The target was a bacterial DUF2442 domain-containing protein, with the sequence: MIPKVIEIKPLEGYRLWLRFHDGTSGTVDLSAELWGPMFEPLKDKNLFAQATIDPELETVTWPNGADLAPEFLYQQTVQS

The starting binder was a 118-residue nanobody: EVQLQESGGGLVQAGGSLRLSCAASGSISDIYVMGWYRQAPGKQREVVAVIVDNGRTFYVDSVKGRFTISRDNAKNTVYLQMNSLKPEDTAVYYCNVVLRSRRREAEWGKGTLVTVSS

The predicted pose of the binder on its target:
Amino acid sequence: MIPKVIEIKPLEGYRLWLRFHDGTSGTVDLSAELWGPMFEPLKDKNLFAQATIDPELETVTWPNGADLAPEFLYQQTVQS
Amino acid sequence: EVQLQESGGGLVQAGGSLRLSCAASGSISDIYVMGWYRQAPGKQREVVAVIVDNGRTFYVDSVKGRFTISRDNAKNTVYLQMNSLKPEDTAVYYCNVVLRSRRREAEWGKGTLVTVSS
């Protein structure tokens, strides 16, 4: 079972509010994930705020091609 | 293993233009993202522009409207057209590639120096 992200709201402090297919929702802090060539550019708050839902992957993506596993986001959401 | 060959750097007056090229070869079966980064003396390496295999692009704000990234997927080559160059664009420019199978890592070129004189 792969979780599906259905709603996203970028927040300050490198955080996203997310809602999943099963109604689970919450805030994830991504500040520790901003490393490596695809994710370090997201330290630019303007780029970070452009997070959207990729309709094919049904998860978070950014304009530079960075994306995150929906299972990871779901785990972070339920643990928050 | 992936090899990257950069070219096109040099000395140019402010307001001038340069075009950088970077060709990838070797084990390159699934290049996902190609990009240009730069490092000025005493500063950390920063992203300049990236292009995804579906054509999406990203630019850092300081170069928007002046720089254009493009790629030729058949040649596995990425280009950076740099117009309206400013002295603050002076840096060593590195290309990189990110493979779809290893998206937390990149293969880096050796860099090409761009110097913009005032």
């Amino acid at each position: 079972m792969i979780p599906k992200v259905i709603e996203i709201k970028p927040l300050e402090g490198y955080r996203l509010w997310l809602r999943f297919h099963d109604g689970t929702s919450g805030t994830v802090d991504l500040s520790a994930e901003l490393w490596g060539p695809m994710f370090e550019p997201l330290k630019d708050k303007n780029l970070f705020a452009q997070a959207t839902i990729d309709p094919e992957l049904e998860t978070v993506t950014w304009p530079n091609g960075a994306d995150l596993a929906p299972e990871f986001l779901y785990q972070q959401t339920v643990q928050s | 293993e992936v090899q990257l060959q950069e070219s096109g750097g040099g000395l140019v007056q402010a307001g001038g233009s340069l075009r950088l090229s970077c060709a990838a070869s070797g084990s390159i079966s699934d290049i996902y993202v190609m990009g240009w980064y730069r490092q000025a003396p005493g500063k950390q390496r920063e992203v300049v522009a990236v292009i995804v295999d579906n054509g999406r692009t990203f630019y850092v704000d300081s170069v928007k409207g002046r720089f254009t990234i493009s790629r030729d997927n058949a040649k596995n080559t990425v280009y950076l057209q740099m117009n309206s160059l400013k002295p603050e664009d002076t840096a060593v420019y590195y290309c990189n590639v990110v493979l779809r199978s290893r998206r937390r890592e990149a293969e880096w070129g050796k860099g090409t120096l761009v110097t913009v004189s005032s």

The site centred on two target loops, Trp35 to Met38 and Trp62 to Leu68, bordered by helical residues including Glu33, Phe39, Pro41 and Leu47. The nanobody's CDR3 lay against the first loop, CDR1 and CDR2 reached the second, and its framework met target Pro37 and Pro41. Numbering is sequential along each chain, not by an antibody scheme. All structures and effects on binding were computed, not measured.

Round 1 changed binder Tyr32 to Lys in CDR1. Against the target, this variant was predicted to perform worse than the current lead, then the starting design. Tyr32 had rested on target Gly65 and hydrogen-bonded to its backbone. The variant could not be placed reliably, so what the lysine did in this setting was unclear.

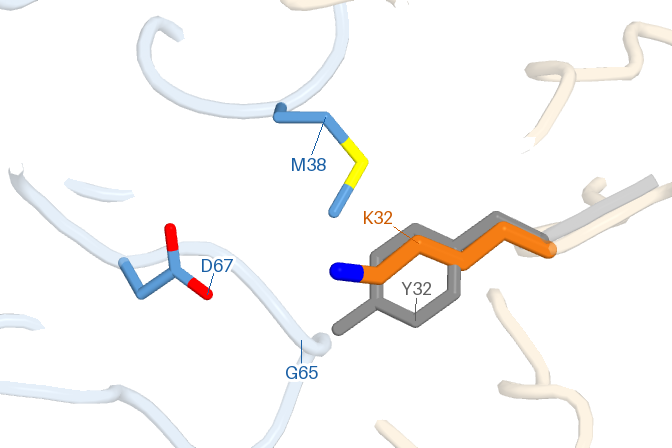
Tyr32 to Lys on the earlier pose near target Met38, Gly65 and Asp67, with the old side chain gray, the new one orange and target residues blue. The close-ups each come from a single predicted structure, whose polar contacts are dashed; the discussion ignores those that don't recur across predictions.

Round 2 changed binder Arg103 to Lys in CDR3. Its predicted binding probably represented a loss relative to the current lead. Arg103 had formed a salt bridge with target Asp67. Lysine kept the charge, but no dependable complex emerged, perhaps because its shorter reach served that pairing less well.

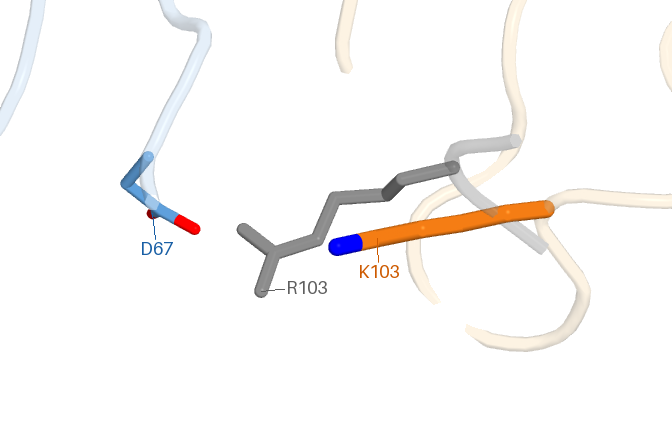
Arg103 to Lys on the earlier pose, beside target Asp67.

Round 3 combined binder Tyr32 to Lys, Thr57 to Ile, Phe58 to Tyr and Arg103 to Ile. Relative to the current lead, these made the predicted interaction much stronger, and all four were carried forward. Lys32 retained the contacts with target Gly65 and took over the salt bridge to Asp67, while Ile103 settled against the hydrophobic target residues Met38 and Phe39. Tyr58 covered target Leu47 and Asn64 as phenylalanine had, Ile57 made no lasting contact, and binder Val52 gained packing on Gly65. No single substitution could be credited. Since Lys32 alone had fared worse, it may have been useful only once Arg103 no longer occupied Asp67.

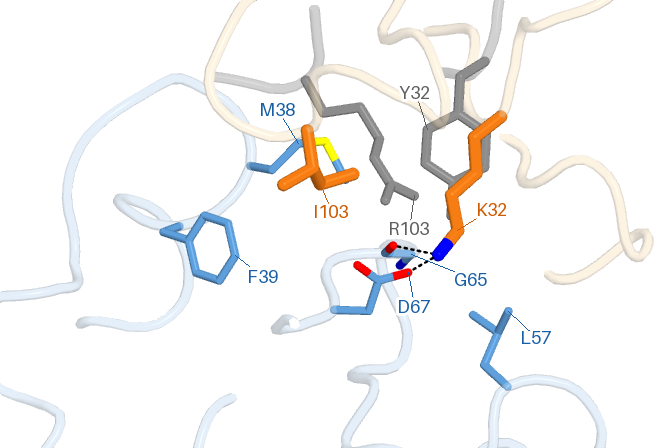
Arg103 to Ile and Tyr32 to Lys, with target Met38, Phe39, Gly65 and Asp67.

Round 4 combined binder Val33 to Leu, Arg56 to Val, Asn96 to Val and Val98 to Ile. The variant was predicted to perform far worse against the target than the current lead. Leu33 and Ile98 still met target Met38, and Val96 and Ile98 pressed on Pro37, but Val56 only grazed the Pro63 that arginine had packed against. The binder shifted, losing the Lys32 salt bridge to target Asp67 and the packing of Val50 and Tyr58 on target Asn64. Extra bulk at the first loop may have pulled it from the second, though the loss of Arg56 could also have mattered.

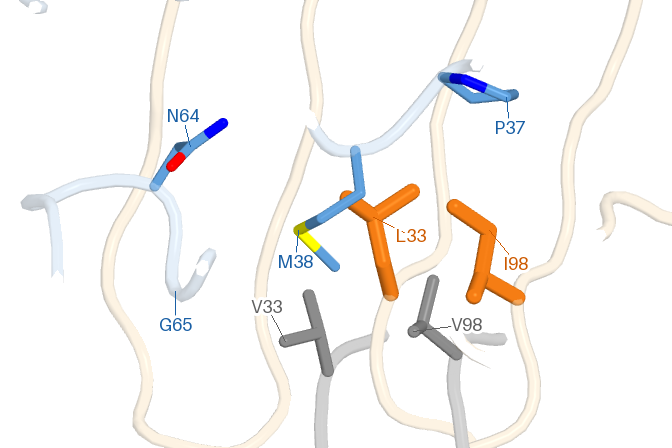
Val33 to Leu and Val98 to Ile, with target Pro37, Met38, Asn64 and Gly65.

Round 5 combined binder Val33 to Lys, Val50 to Gln, Val52 to Gln and Arg104 to Tyr. For modelled binding, the result was a large loss relative to the current lead. The valines had sat against target Met38, Asn64 and Gly65, respectively, and all became longer and polar. Arg104 had formed a salt bridge with target Glu33, hydrogen-bonded to the backbone of Glu33 and Trp35, and lain against Trp35 and Phe39. No credible arrangement was found, and the damage could not be apportioned.

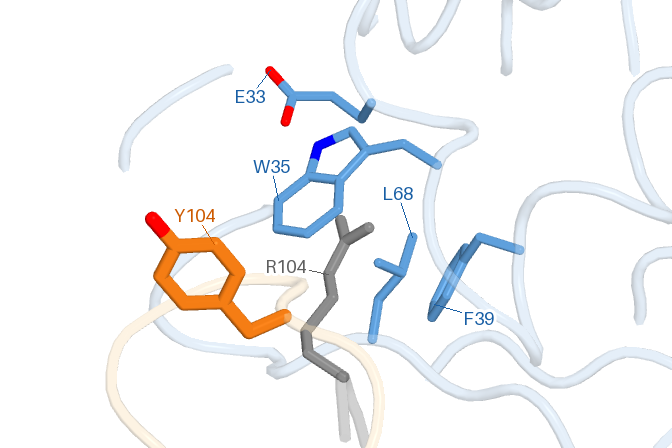
Arg104 to Tyr, with target Glu33, Trp35, Phe39 and Leu68.

Round 6 changed binder Arg104 to Asn alone. This made the expected interaction much weaker than that of the current lead and left the binding mode unresolved. Asparagine can donate hydrogen bonds, but it presumably lacked both the charge to pair with target Glu33 and the length to lie along Trp35 and Phe39.

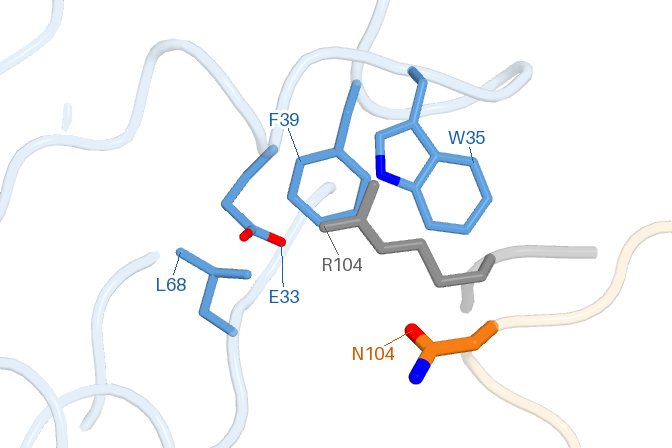
Arg104 to Asn on the earlier pose, with target Glu33, Trp35 and Phe39.

Round 7 changed binder Arg104 to Tyr alone. Against the target, its computed performance was far below that of the current lead, again without a trustworthy placement. A ring might have suited target Trp35 and Phe39, but it apparently could not replace arginine's salt bridge and backbone hydrogen bonds. This substitution was therefore enough to produce a loss like that in round 5.

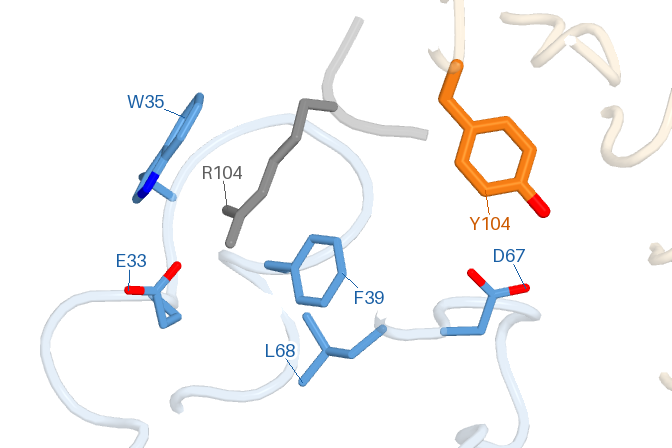
Arg104 to Tyr on the earlier pose, with target Glu33, Trp35, Phe39 and Asp67.

Round 8 combined binder Val50 to Thr, Val98 to Phe, Ile103 to Arg and Arg104 to Val. The predicted result for binding was a loss relative to the current lead. Val104 had no stable hold on the target, but the binder shifted and Arg103 assumed the old role of Arg104 at target Glu33, Trp35 and Phe39. Thr50 added a hydrogen bond to the target's Asn64 backbone, and Phe98 reached Phe39 as well as Met38. However, binder Lys32 and Val52 stopped packing on target Gly65, and Ala106 left Pro37. The swap suggested that this patch favored arginine even from a neighboring position, at some possible cost to the fit elsewhere.

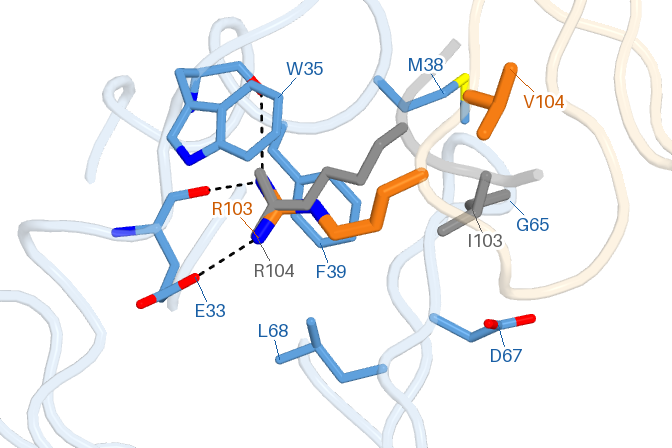
Ile103 to Arg and Arg104 to Val, with target Glu33, Trp35, Met38 and Phe39.

Round 9 changed binder Tyr58 to Leu in CDR2. Relative to the current lead, the modelled interaction became much weaker. Tyrosine, like phenylalanine before it, had spanned target Leu47 and Asn64. Leucine gave no well-defined complex, suggesting that this surface needed a broad ring and that hydrophobicity alone was insufficient.

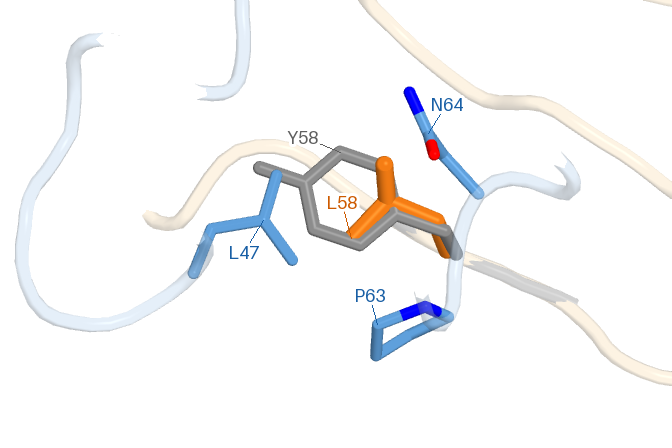
Tyr58 to Leu on the earlier pose, with target Leu47, Pro63 and Asn64.

Round 10 changed binder Asn54 to Asp in CDR2. Against the target, the variant was predicted to perform far better than the current lead, and it took over that role. Neither side chain touched the target consistently. Nearby, binder Val52 gained packing on target Asn64, and Arg56 gained a hydrogen bond to target Thr61. The aspartate may have helped position CDR2, but no direct contact explained the gain.

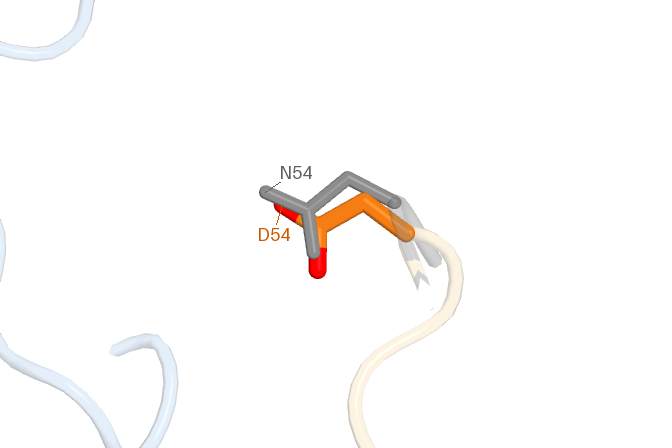
Asn54 to Asp, with no target residue close enough to be drawn.

Round 11 changed binder Ile103 to Lys. In predicted binding, this was a large loss relative to the current lead, and no convincing complex formed. Isoleucine had packed against target Met38 and Phe39. A flexible, charged side chain probably suited those nonpolar neighbors poorly, particularly with binder Lys32 already paired to target Asp67.

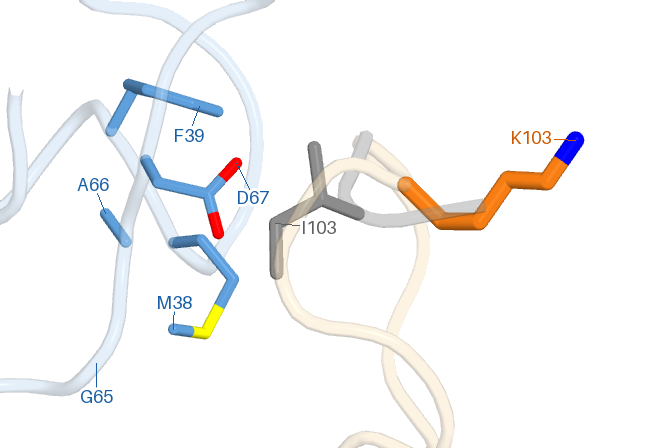
Ile103 to Lys, with target Met38, Phe39 and Asp67.

Round 12 changed binder Val52 to Gln. Relative to the current lead, this made the computed interaction weaker. Valine had fitted against target Asn64 and Gly65, whereas glutamine merely brushed Pro63, with the nanobody bound in a different orientation. The close approach to this loop seemed to leave little room for a longer, polar residue.

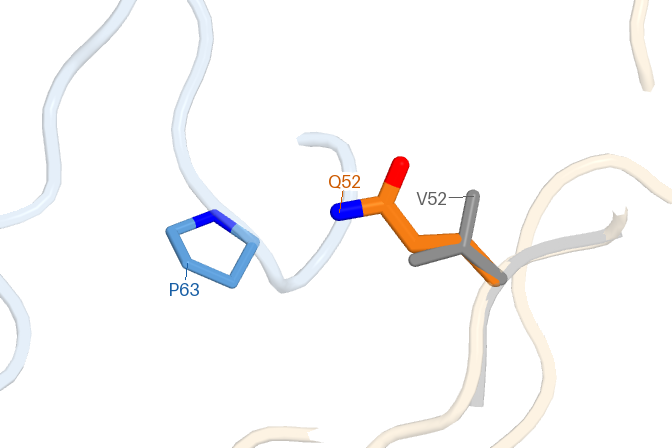
Val52 to Gln near target Pro63, with the old binder laid onto the new pose.

Round 13 changed binder Ala106 to Met in CDR3. The variant was expected to perform far worse against the target than the current lead. Alanine's methyl group had sat against target Pro37. With methionine the binder's position became uncertain, plausibly because the larger side chain crowded the rigid proline.

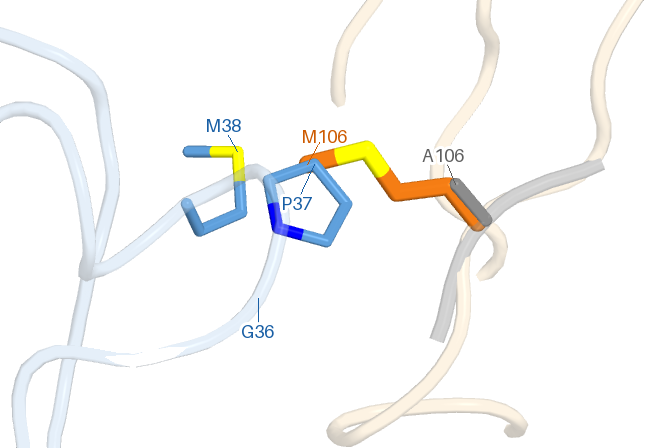
Ala106 to Met on the earlier pose, with target Gly36, Pro37 and Met38.

Round 14 changed binder Arg56 to Ile in CDR2. The calculated effect on binding was a large loss relative to the current lead. Arg56 had hydrogen-bonded to target Thr61 and the Trp62 backbone while lying along Pro63. Isoleucine yielded no reliable binding mode. Like valine in round 4, it was short and had no side-chain hydrogen-bond donor, which likely mattered here.

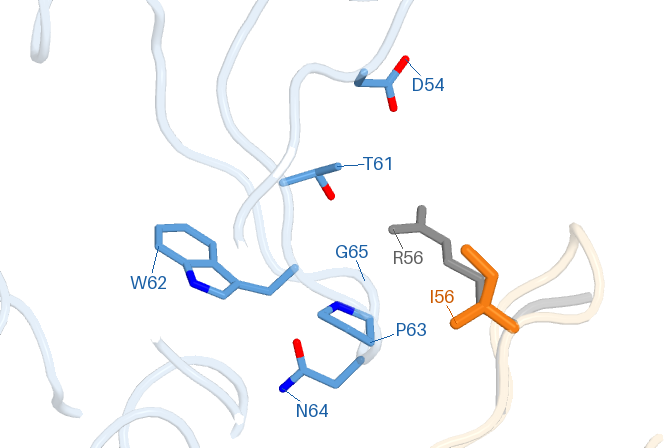
Arg56 to Ile on the earlier pose, with target Thr61, Trp62 and Pro63.

Round 15 changed binder Ile103 to Val. Relative to the current lead, the predicted interaction was much weaker. One carbon smaller, valine scarcely reached target Met38 and lost Phe39. Across the interface, binder Val52 also came off target Asn64, and Arg56 no longer packed on Pro63. Isoleucine's extra reach may thus have helped seat the whole nanobody.

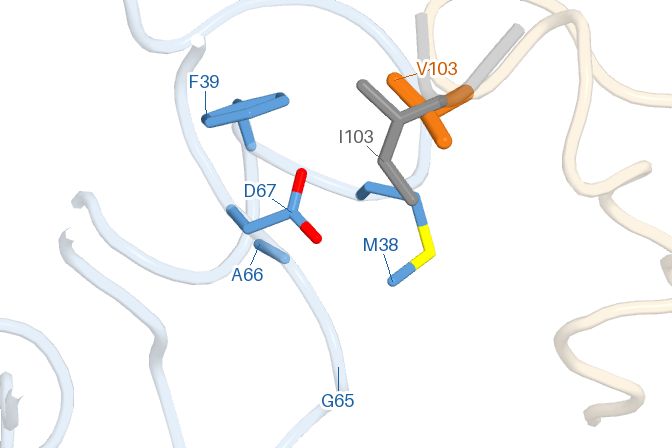
Ile103 to Val, with target Met38, Phe39 and Gly65.

Round 16 changed binder Asn96 to Ser at the base of CDR3. Against the target, this variant was predicted to perform better than the current lead and replaced it. Asparagine had only skimmed target Pro37, and serine made no persistent contact. A smaller residue may have eased the approach to Pro37, though the contacts did not establish a cause.

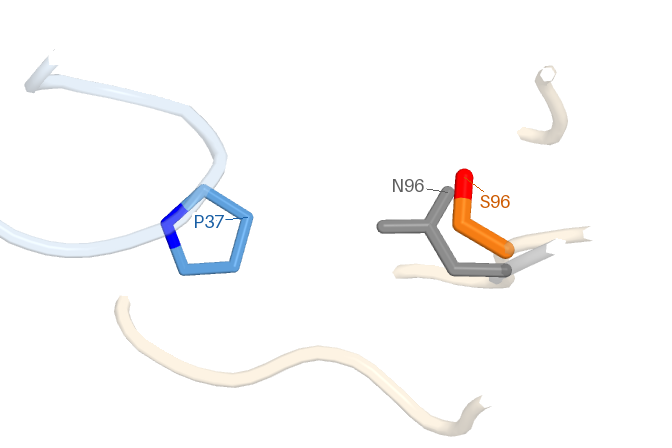
Asn96 to Ser, beside target Pro37.

Round 17 changed binder Arg104 to Tyr, now alongside Asp54 and Ser96. For predicted binding, the result was a large loss relative to the current lead, with no secure placement on the target. The intervening substitutions had evidently not made the arginine's hold on target Glu33, Trp35 and Phe39 dispensable.

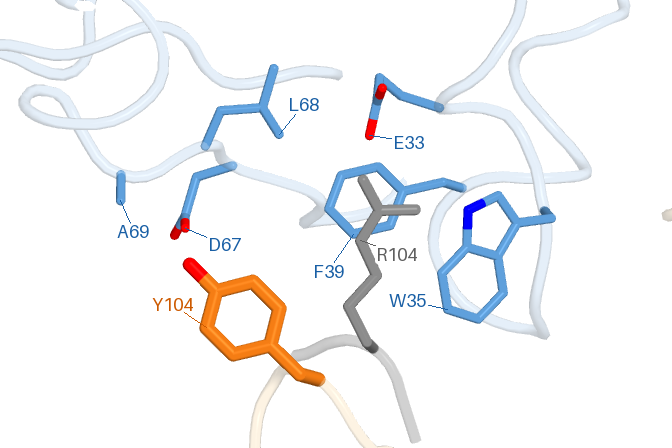
Arg104 to Tyr, with target Glu33, Trp35, Phe39 and Leu68.

The best design overall came from round 16 and carried Lys32, Asp54, Ile57, Tyr58, Ser96 and Ile103. It was predicted to bind far better than the starting nanobody, through a confidently modelled interface. Its sequence was: EVQLQESGGGLVQAGGSLRLSCAASGSISDIKVMGWYRQAPGKQREVVAVIVDDGRIYYVDSVKGRFTISRDNAKNTVYLQMNSLKPEDTAVYYCSVVLRSRIREAEWGKGTLVTVSS

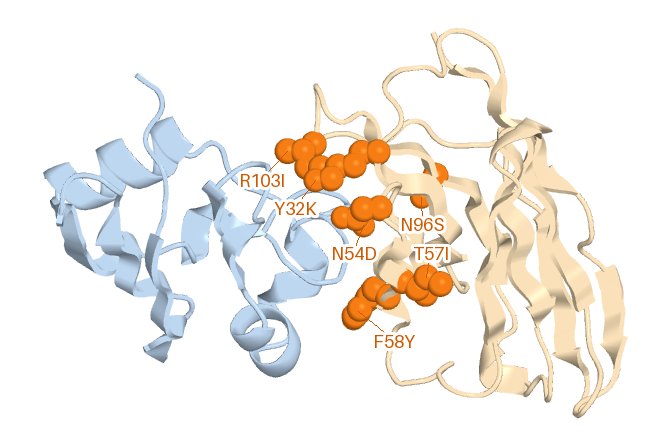
The final complex, with the target pale blue, the binder pale orange and side chains that differ from the start as orange spheres.

At the target's first loop and its flanks, the predictions favored binder Arg104 to engage Glu33, Trp35 and Phe39, with Ile103 beside it reaching Phe39. Target Met38 was met by binder Val33 and Val98, and target Pro37 by the small Ala106 and framework Tyr37 and Trp108. At the second loop, they favored Lys32 paired with target Asp67 when Ile103 accompanied it, compact valines at 50 and 52 against Asn64 and Gly65, Arg56 along Thr61 to Pro63, and an aromatic ring at 58 over Leu47 and Asn64. Binder Asp54 and Ser96 helped without steady contacts of their own.

The predictions argued against replacing Arg56 or Arg104 with uncharged residues, putting valine or lysine at 103, removing the ring at 58, and introducing long side chains at 52 or 106. Overall, they favored long, positively charged side chains at the target's acidic groups and exposed backbone, with closely sized nonpolar residues between them.